# Nanobody substitutions against a PaaD-like protein

The target is a PaaD-like protein (DUF59) from Acidobacteriaceae.

Target sequence: MPLTEAEIRDALRDVYDPELPVNIVDLGLVYKVDLAADPDAPGLVPKQKVIIDLTLTTPGCPSHAQITEQIRNRLAGLQEVSTTEVNLVWEPKWSPARISLEAQQKLGIA

Starting nanobody, numbered sequentially rather than by an antibody scheme: AVQLQASGGGFVQPGGSLRLSCAASGFTSSIYAMGWFRQAPGKEREFVSAILIGSGLTYYADSVKGRFTISRDNSKNTVYLQMNSLRAEDTATYYCAASEYLGLRNIESYDYWGQGTQVTVSS

Predicted starting complex, target first:
């Protein structure tokens, strides 16, 4: 069974910002999830490559490597995933408006 | 626009304490974080402490952890920095800053800056 974008986003809700008590999906940091079949990957289960476009709350944020490693580790636990590529993107610019309503309430914004 | 007024600096002996205040005025509804930075003569401005306005979560530079406490009065649009166990290396101009982002430790994410208040720690 191939994975869906929604299933990848659900898995990424286990990945948290190192300074904020909110996962990266609810922070609005995951701009894009692409899935591509990987028919040459070893094993009996059909595999997919996952490509993530990730942004950060500020351009100078030092936590980029930590978040990227957590993404790779979380998705590597899915038997249908062969590789995970994480691209840092800066457009469109992130703002607090991208945070989910529930997370805004937790942060005292909404 | 947001205006920030820092106050509370002064002269103190090593081991002493000071409390800085930063009052925000103007269109403050878009401010999500406030913080303190400091600059000694000949050095770059460096992060000291920050607080998320809504949740009250606090952050500190390693050099001040356990000695400085940032706090906020939700009713007065004011943040405070209680500085205890002051050392000569804490001597600097202290600047209050505010961010329309979650700008925690990153100086580039702070949009508004106060004039600064001088803290001098000397025997």
């Amino acid at each position: 069974m191939p994975l869906t974008e929604a299933e990848i986003r659900d898995a990424l809700r286990d990945v948290y910002d190192p300074e904020l008590p909110v996962n990266i999906v609810d922070l609005g940091l995951v701009y894009k999830v692409d899935l591509a079949a990987d028919p040459d990957a070893p094993g009996l289960v059909p595999k997919q490559k996952v490509i993530i476009d990730l942004t950060l709350t500020t351009p100078g944020c030092p936590s980029h490597a930590q978040i990227t490693e957590q993404i790779r580790n979380r998705l590597a636990g899915l038997q249908e995933v062969s590789t995970t590529e994480v691209n840092l993107v800066w457009e469109p610019k992130w703002s607090p408006a991208r945070i989910s309503l529930e997370a805004q309430q937790k942060l005292g914004i909404a | 626009a947001v205006q920030l007024q820092a106050s509370g600096g002064g002269f103190v002996q090593p081991g002493g304490s000071l409390r800085l205040s930063c009052a925000a005025s103007g269109f403050t509804s878009s401010i999500y974080a406030m913080g303190w930075f400091r600059q000694a003569p000949g050095k770059e401005r460096e992060f000291v402490s920050a607080i998320l306005i809504g949740s009250g979560l606090t952050y500190y530079a390693d050099s001040v952890k356990g000695r400085f406490t940032i706090s906020r009065d939700n009713s007065k649009n004011t943040v405070y920095l209680q500085m205890n166990s002051l050392r000569a290396e804490d001597t600097a101009t202290y600047y209050c800053a505010a961010s329309e982002y979650l700008g925690l430790r990153n100086i580039e994410s702070y949009d508004y800056w106060g004039q600064g208040t001088q803290v001098t720690v000397s025997s």

All structures and binding outcomes here are predicted, not measured.

## Mutant 1

Binder Y59 lies against target E19 and hydrogen-bonds to its backbone, while binder S109 meets target T58. What do Y59F and S109K do together?

Result: The pair is predicted to be deleterious, so the starting design remains the parent. No reliable pose emerges. Losing the tyrosine hydroxyl or crowding T58 with a long lysine could be responsible.

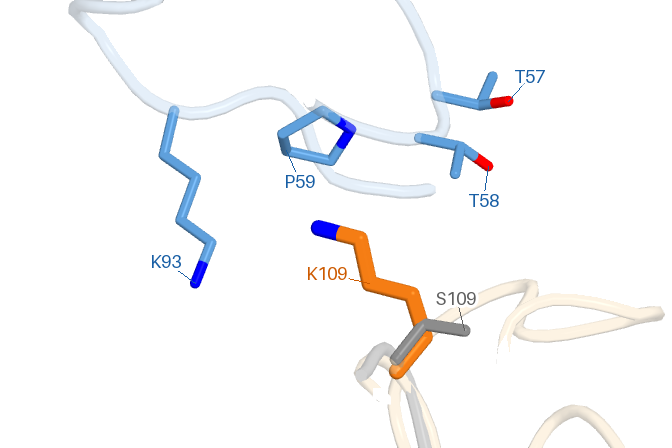
S109K near target T57, T58, P59 and K93, with the old side chain gray, the new one orange and target residues blue. Throughout, dashed lines are the polar contacts of just the one model drawn; the text goes by what most predictions agree on, which may be fewer bonds.

## Mutant 2

In the binder's CDR3, E100 grazes target P96 and L104 rests on target E19. How do the shorter side chains of E100D and L104V fare?

Result: They are predicted to be neutral, and the parent stays. D100 still grazes P96. V104 makes a backbone hydrogen bond to E19, perhaps offsetting the packing that binder Y59 loses there.

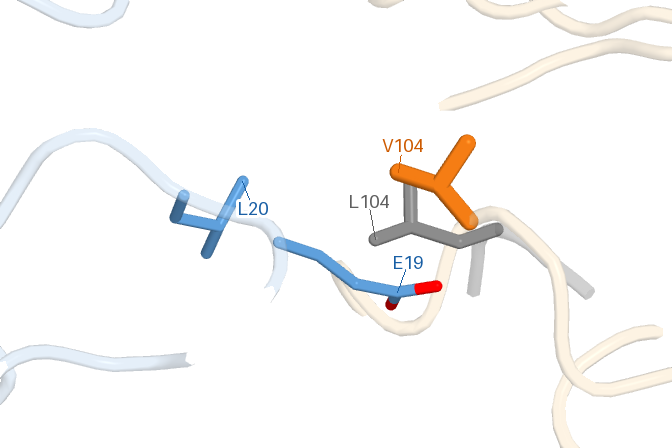
L104V beside target E19 and L20.

## Mutant 3

Binder Y32, in CDR1, sits against target P96 and I109. What follows from Y32L alone?

Result: Predicted affinity is higher, and this mutant becomes the parent. L32 keeps the same partners. Leucine may fit this nonpolar patch more comfortably, but the contacts do not explain the gain.

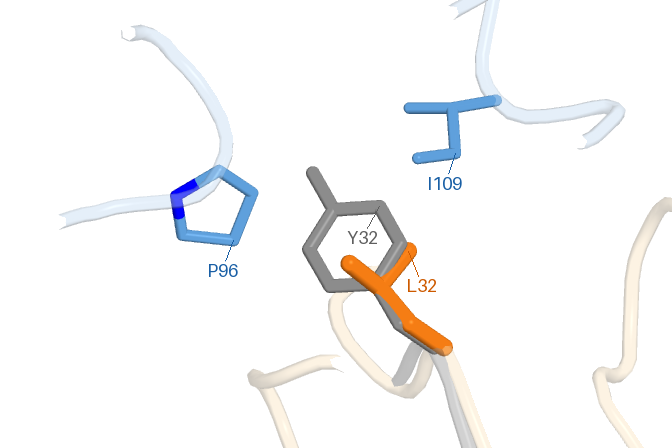
Y32L beside target P96 and I109.

## Mutant 4

Binder L57, in CDR2, leans on target P21. How does L57V compare with the parent?

Result: It is a far poorer predicted binder and is discarded. Its placement on the target is uncertain. Valine is shorter and branches nearer the backbone, so it may fail to reach the proline ring.

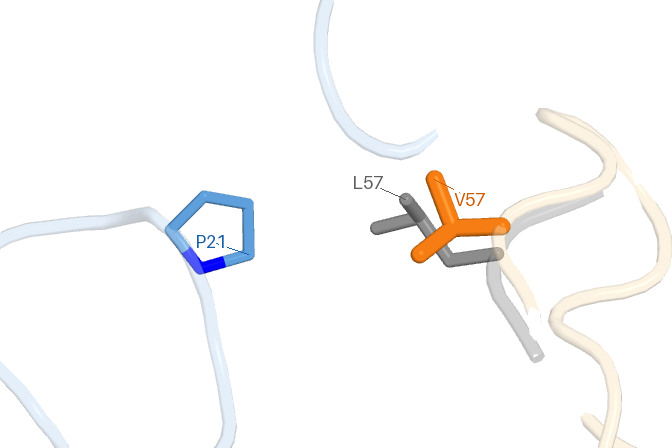
L57V beside target P21.

## Mutant 5

Binder L57 contacts target P21, and binder S109 now both touches and hydrogen-bonds to target T58. What is the effect of L57T with S109D?

Result: Predicted affinity is far lower, and the parent stands. There is no dependable pose. Threonine shares valine's short, branched shape, which could suffice to explain the loss, leaving the aspartate's role unknown.

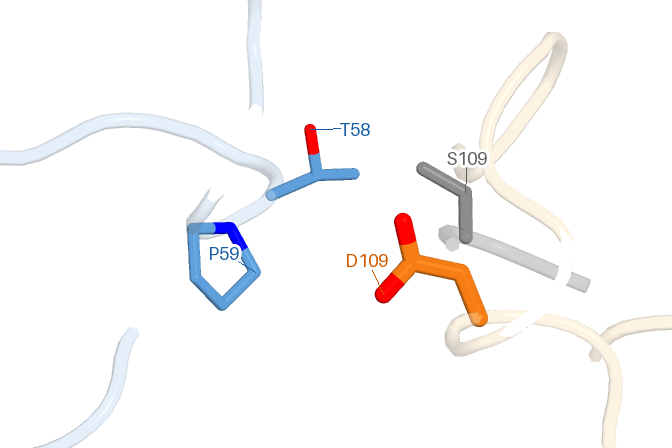
S109D near target T58 and P59.

## Mutant 6

Binder Y101 lies across target K93, W94 and P96, and binder N106 hydrogen-bonds to target T58. What happens when Y101K and N106R add positive charge?

Result: The pair is predicted to be deleterious and is dropped. R106 reaches target T58, C61 and P62 and hydrogen-bonds to the backbone of target G60, but K101 only skims P96. Lysine may be unwelcome near K93, or arginine may replace asparagine's bond poorly.

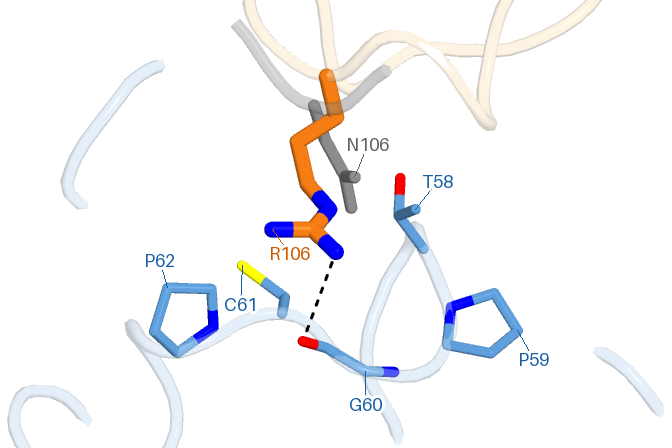
N106R beside target T58 through P62.

## Mutant 7

Binder L52 brushes target L20 and L107, and binder E108 brushes target P59 and G60. Do L52V and E108S matter?

Result: The mutant is a poorer predicted binder, so the parent is kept. It cannot be placed with confidence, and the faint original contacts do not explain why.

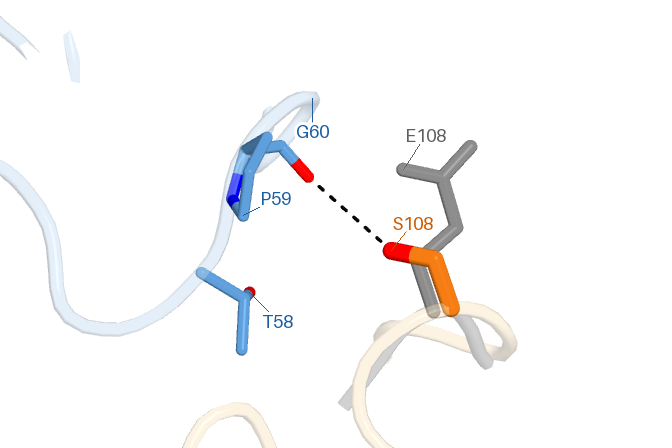
E108S near target T58, P59 and G60.

## Mutant 8

Binder S55 touches target L107, their backbones joined by a hydrogen bond, while binder Y101 covers target K93, W94 and P96. What do S55A and Y101E bring?

Result: They are predicted to be beneficial and give the new parent. A55 preserves the L107 interactions, E101 retains only P96, and binder N106 gains packing against target T58. Alanine may suit the nonpolar L107, or glutamate the nearby K93, although no salt bridge appears.

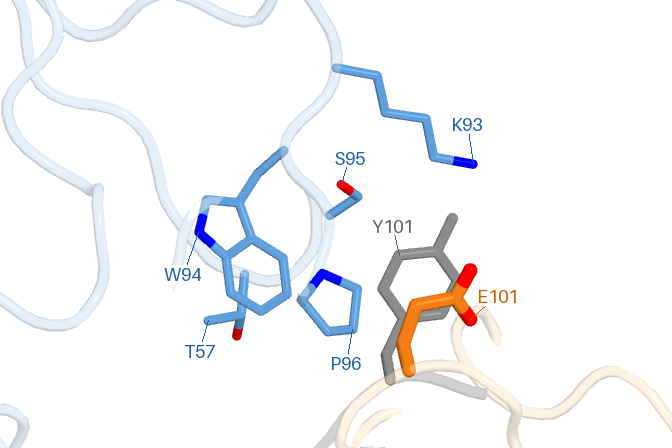
Y101E near target K93, W94, S95 and P96.

## Mutant 9

Binder L104 now contacts target L20, and binder R105 lies along target E19 in a salt bridge. How are the aromatic substitutions L104Y and R105Y received?

Result: Predicted affinity is much lower, and neither is kept. No trustworthy pose is found. Tyrosine cannot replace arginine's charge, a likely cause, though the added bulk may also contribute.

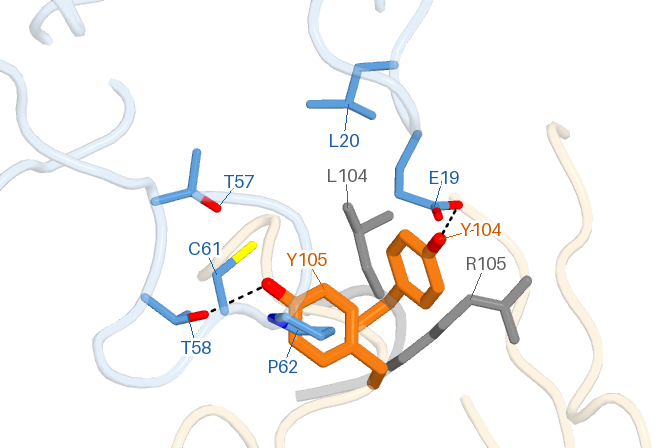
R105Y and L104Y near target E19, L20, T57 and T58.

## Mutant 10

Binder L32 meets target P96 and I109, while binder A33 has no stable target contact. What comes of the reversion L32Y together with A33V?

Result: Predicted affinity is about the same, so the parent stays. Y32 keeps those partners, V33 finds none, and binder L104 loses target L20. Given mutant 3, valine may offset a cost of tyrosine, or leucine's advantage may depend on its surroundings.

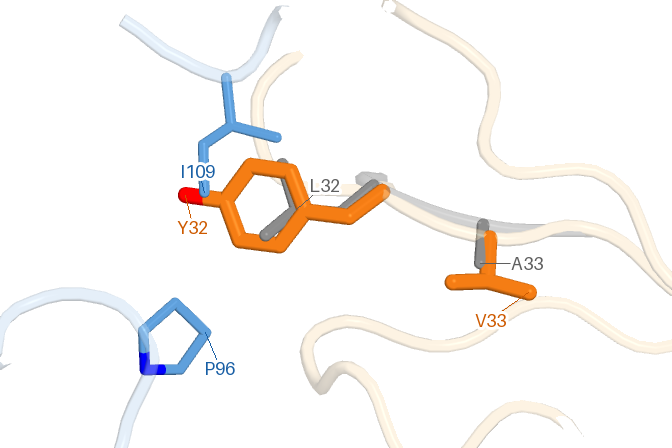
L32Y and A33V with target P96 and I109.

## Mutant 11

Binder E101 touches target P96, and binder A33 has no lasting partner on the target. How does A33V fare alongside E101L?

Result: This is a better predicted binder and becomes the parent. L101 settles against target T58 and W94, while V33 still lacks a steady contact. Binder N106 trades its T58 packing for a hydrogen bond to the backbone of target P59. Leucine against tryptophan is a plausible hydrophobic gain, but A33V may share the credit.

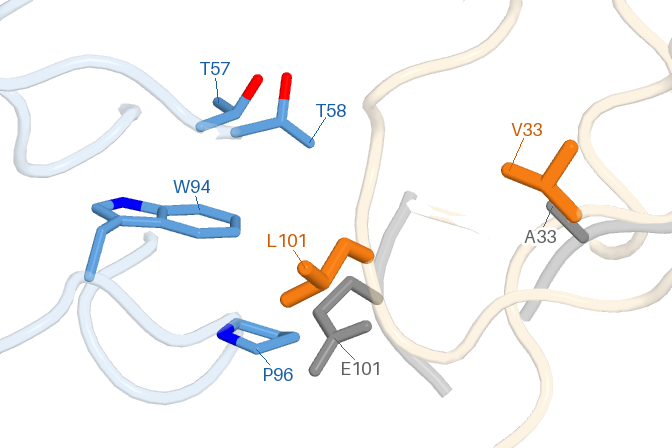
E101L and A33V with target T57, T58, W94 and P96.

## Mutant 12

Binder L52 and A55 both now rest against target L107, and A55 also bonds to it backbone to backbone. What do L52I and A55V do?

Result: Predicted affinity is lower, and the parent is retained. I52 only grazes target L20 and L107, and V55 touches L107 without the hydrogen bond. Branching close to the backbone may disturb CDR2's fit.

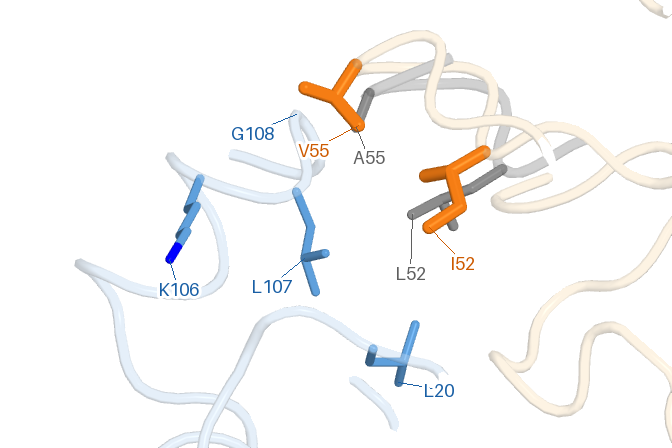
A55V and L52I near target L20, K106, L107 and G108.

## Mutant 13

Binder A55 holds its backbone bond to target L107, and binder S109 sits against target T58. What happens with the larger side chains of A55Y and S109L?

Result: The pair is predicted to be strongly deleterious and is rejected. Y55 leaves L107 for target P21 and K106, and L109 only skims target T57 and T58. Binder L52 loses L107, binder L57 loses P21, and binder N106 loses its bond to target P59. The extra bulk probably pushes the loops out of position.

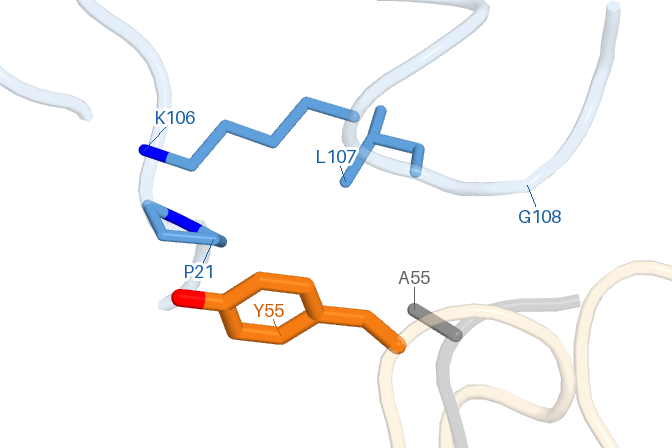
A55Y near target P21, K106, L107 and G108.

## Mutant 14

Binder I53 makes no persistent target contact, and binder S109 adjoins target T58. How do I53L and S109G compare with the parent?

Result: Predicted affinity is higher, and both pass into the new parent. L53 still has no steady partner and G109 hardly reaches T58, so the contacts do not explain the gain. Either substitution might ease its loop's conformation.

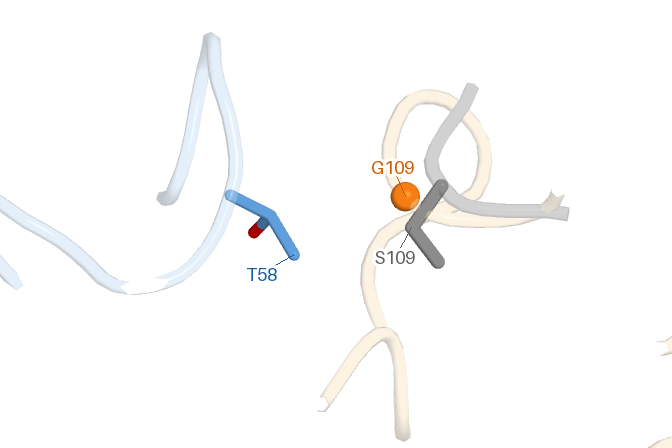
S109G beside target T58.

## Mutant 15

Binder G103 grazes target T58, while binder N106 hydrogen-bonds to T58 and the backbone of target P59. What follows from G103Y and N106W?

Result: The mutant is a much poorer predicted binder and is set aside. Y103 meets target T58 and C61, and W106 meets target T58 and P62 without asparagine's hydrogen bonds. Binder L102 loses target T57, and binder L104 loses target L20. The rings appear to gain contact at the expense of CDR3's existing fit.

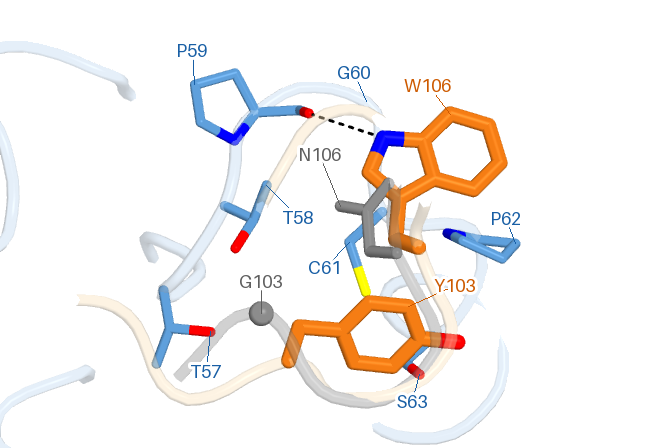
N106W and G103Y beside target T57 through S63.

## Mutant 16

Binder L102 nestles against target T57 and W94, and binder N106 bonds to target T58 and P59. What if L102Q and N106L swap their polar and nonpolar character?

Result: Predicted affinity is far lower, leaving the parent in place. The pose shifts: Q102 has no stable contact, and binder L101 loses T58 and W94. L106 moves against target E19 with a backbone hydrogen bond, while binder R105 gains a salt bridge to target D17 and a hydrogen bond to T57. These apparently cannot replace the lost packing and bonds.

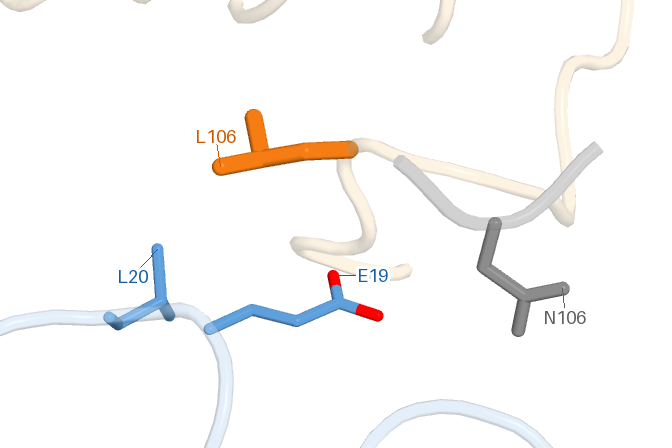
N106L near target E19 and L20, with the old binder laid onto the new pose.

## Mutant 17

Binder A55 touches and bonds to target L107, and binder L104 contacts target L20. What is the effect of A55S with L104F?

Result: The pair is predicted to be deleterious and is not adopted. S55 keeps the L107 interactions, and F104 touches target E19 as well as L20. The contacts offer no clear cause, though serine's polarity or phenylalanine's bulk could carry a cost.

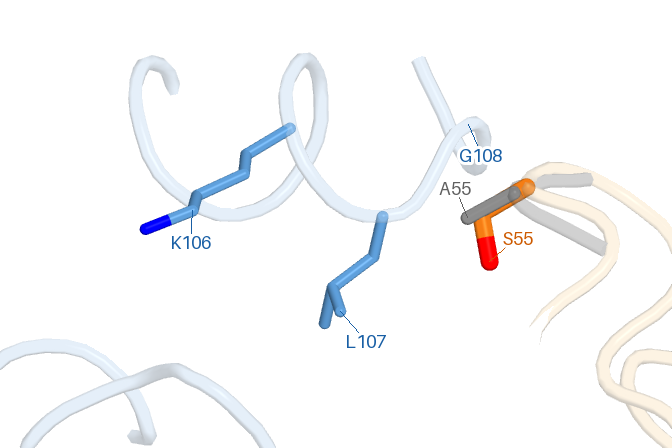
A55S beside target K106, L107 and G108.

## Mutant 18

Binder L102 lies against target T57 and W94, and binder R105 forms a salt bridge with target E19. How do L102K and R105E fare?

Result: They are predicted to be strongly deleterious, and the parent stays. K102 keeps T57 but loses W94. E105 makes a backbone hydrogen bond to E19 but puts like charges together. Binder E100 gains target P96, binder L101 trades target T58 for L20, and binder N106 loses its hydrogen bonds. Repulsion and lost hydrophobic contact probably both contribute.

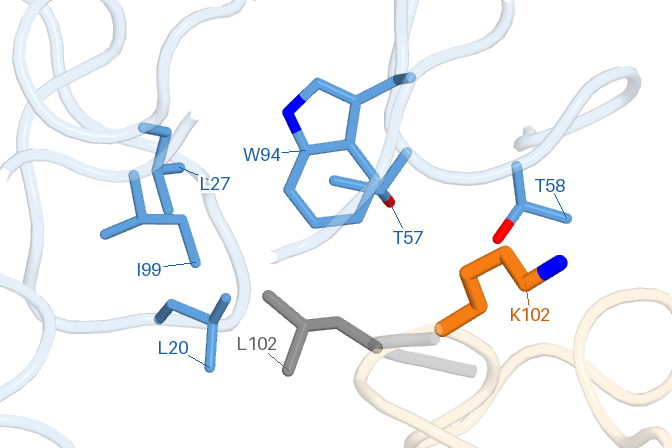
L102K among target L20, L27, T57, W94 and I99.

## Mutant 19

Binder L101 contacts target T58 and W94, and binder L102 contacts target T57 and W94. What happens when L101V and L102G shorten them?

Result: The mutant is a far poorer predicted binder and is discarded. No convincing pose remains, plausibly because too little side chain is left to cover W94 and glycine loosens the loop.

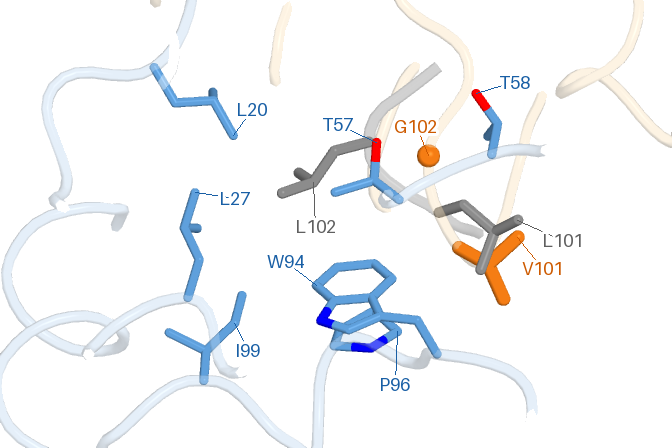
L101V and L102G near target L20, T57, T58, W94 and P96.

## What this target wants from a binder

The best design is mutant 14, a far better predicted binder than the start, with a confidently modelled interface. It carries Y32L, A33V, I53L, S55A, Y101L and S109G.

Final sequence: AVQLQASGGGFVQPGGSLRLSCAASGFTSSILVMGWFRQAPGKEREFVSAILLGAGLTYYADSVKGRFTISRDNSKNTVYLQMNSLRAEDTATYYCAASELLGLRNIEGYDYWGQGTQVTVSS

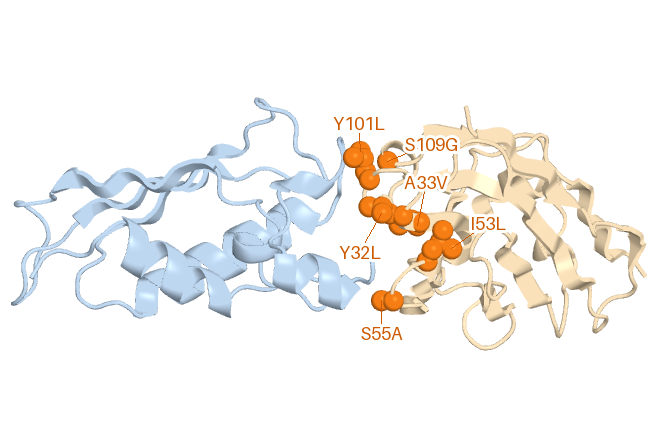
The final complex, with the target pale blue, the binder pale orange and side chains that differ from the start as orange spheres.

The predictions favor leucine across much of the interface. In CDR3, binder L101 and L102 cover target W94, T57 and T58, while binder L104 meets target L20. Binder L32 sits on target P96 and I109, binder L52 on target L107, and binder L57 on target P21. Only positions 32 and 57 are tested alone, so the other preferences are less certain.

The favored polar contacts are specific. Binder R105 supplies a positive charge for target E19, binder Y59 hydrogen-bonds to that residue's backbone, and binder N106 bonds to target T58 and the backbone of target P59. Small residues are favored at binder position 55, where alanine preserves the backbone bond to target L107, and at 109, beside target T58.

The predictions argue against shortening binder L57, making 102 polar or tiny, removing the positive charge at 105, replacing N106, or adding bulk at 55, 103, 104 or 109. New contacts that displace the existing hydrogen bonds and leucine packing tend to come with lower predicted affinity.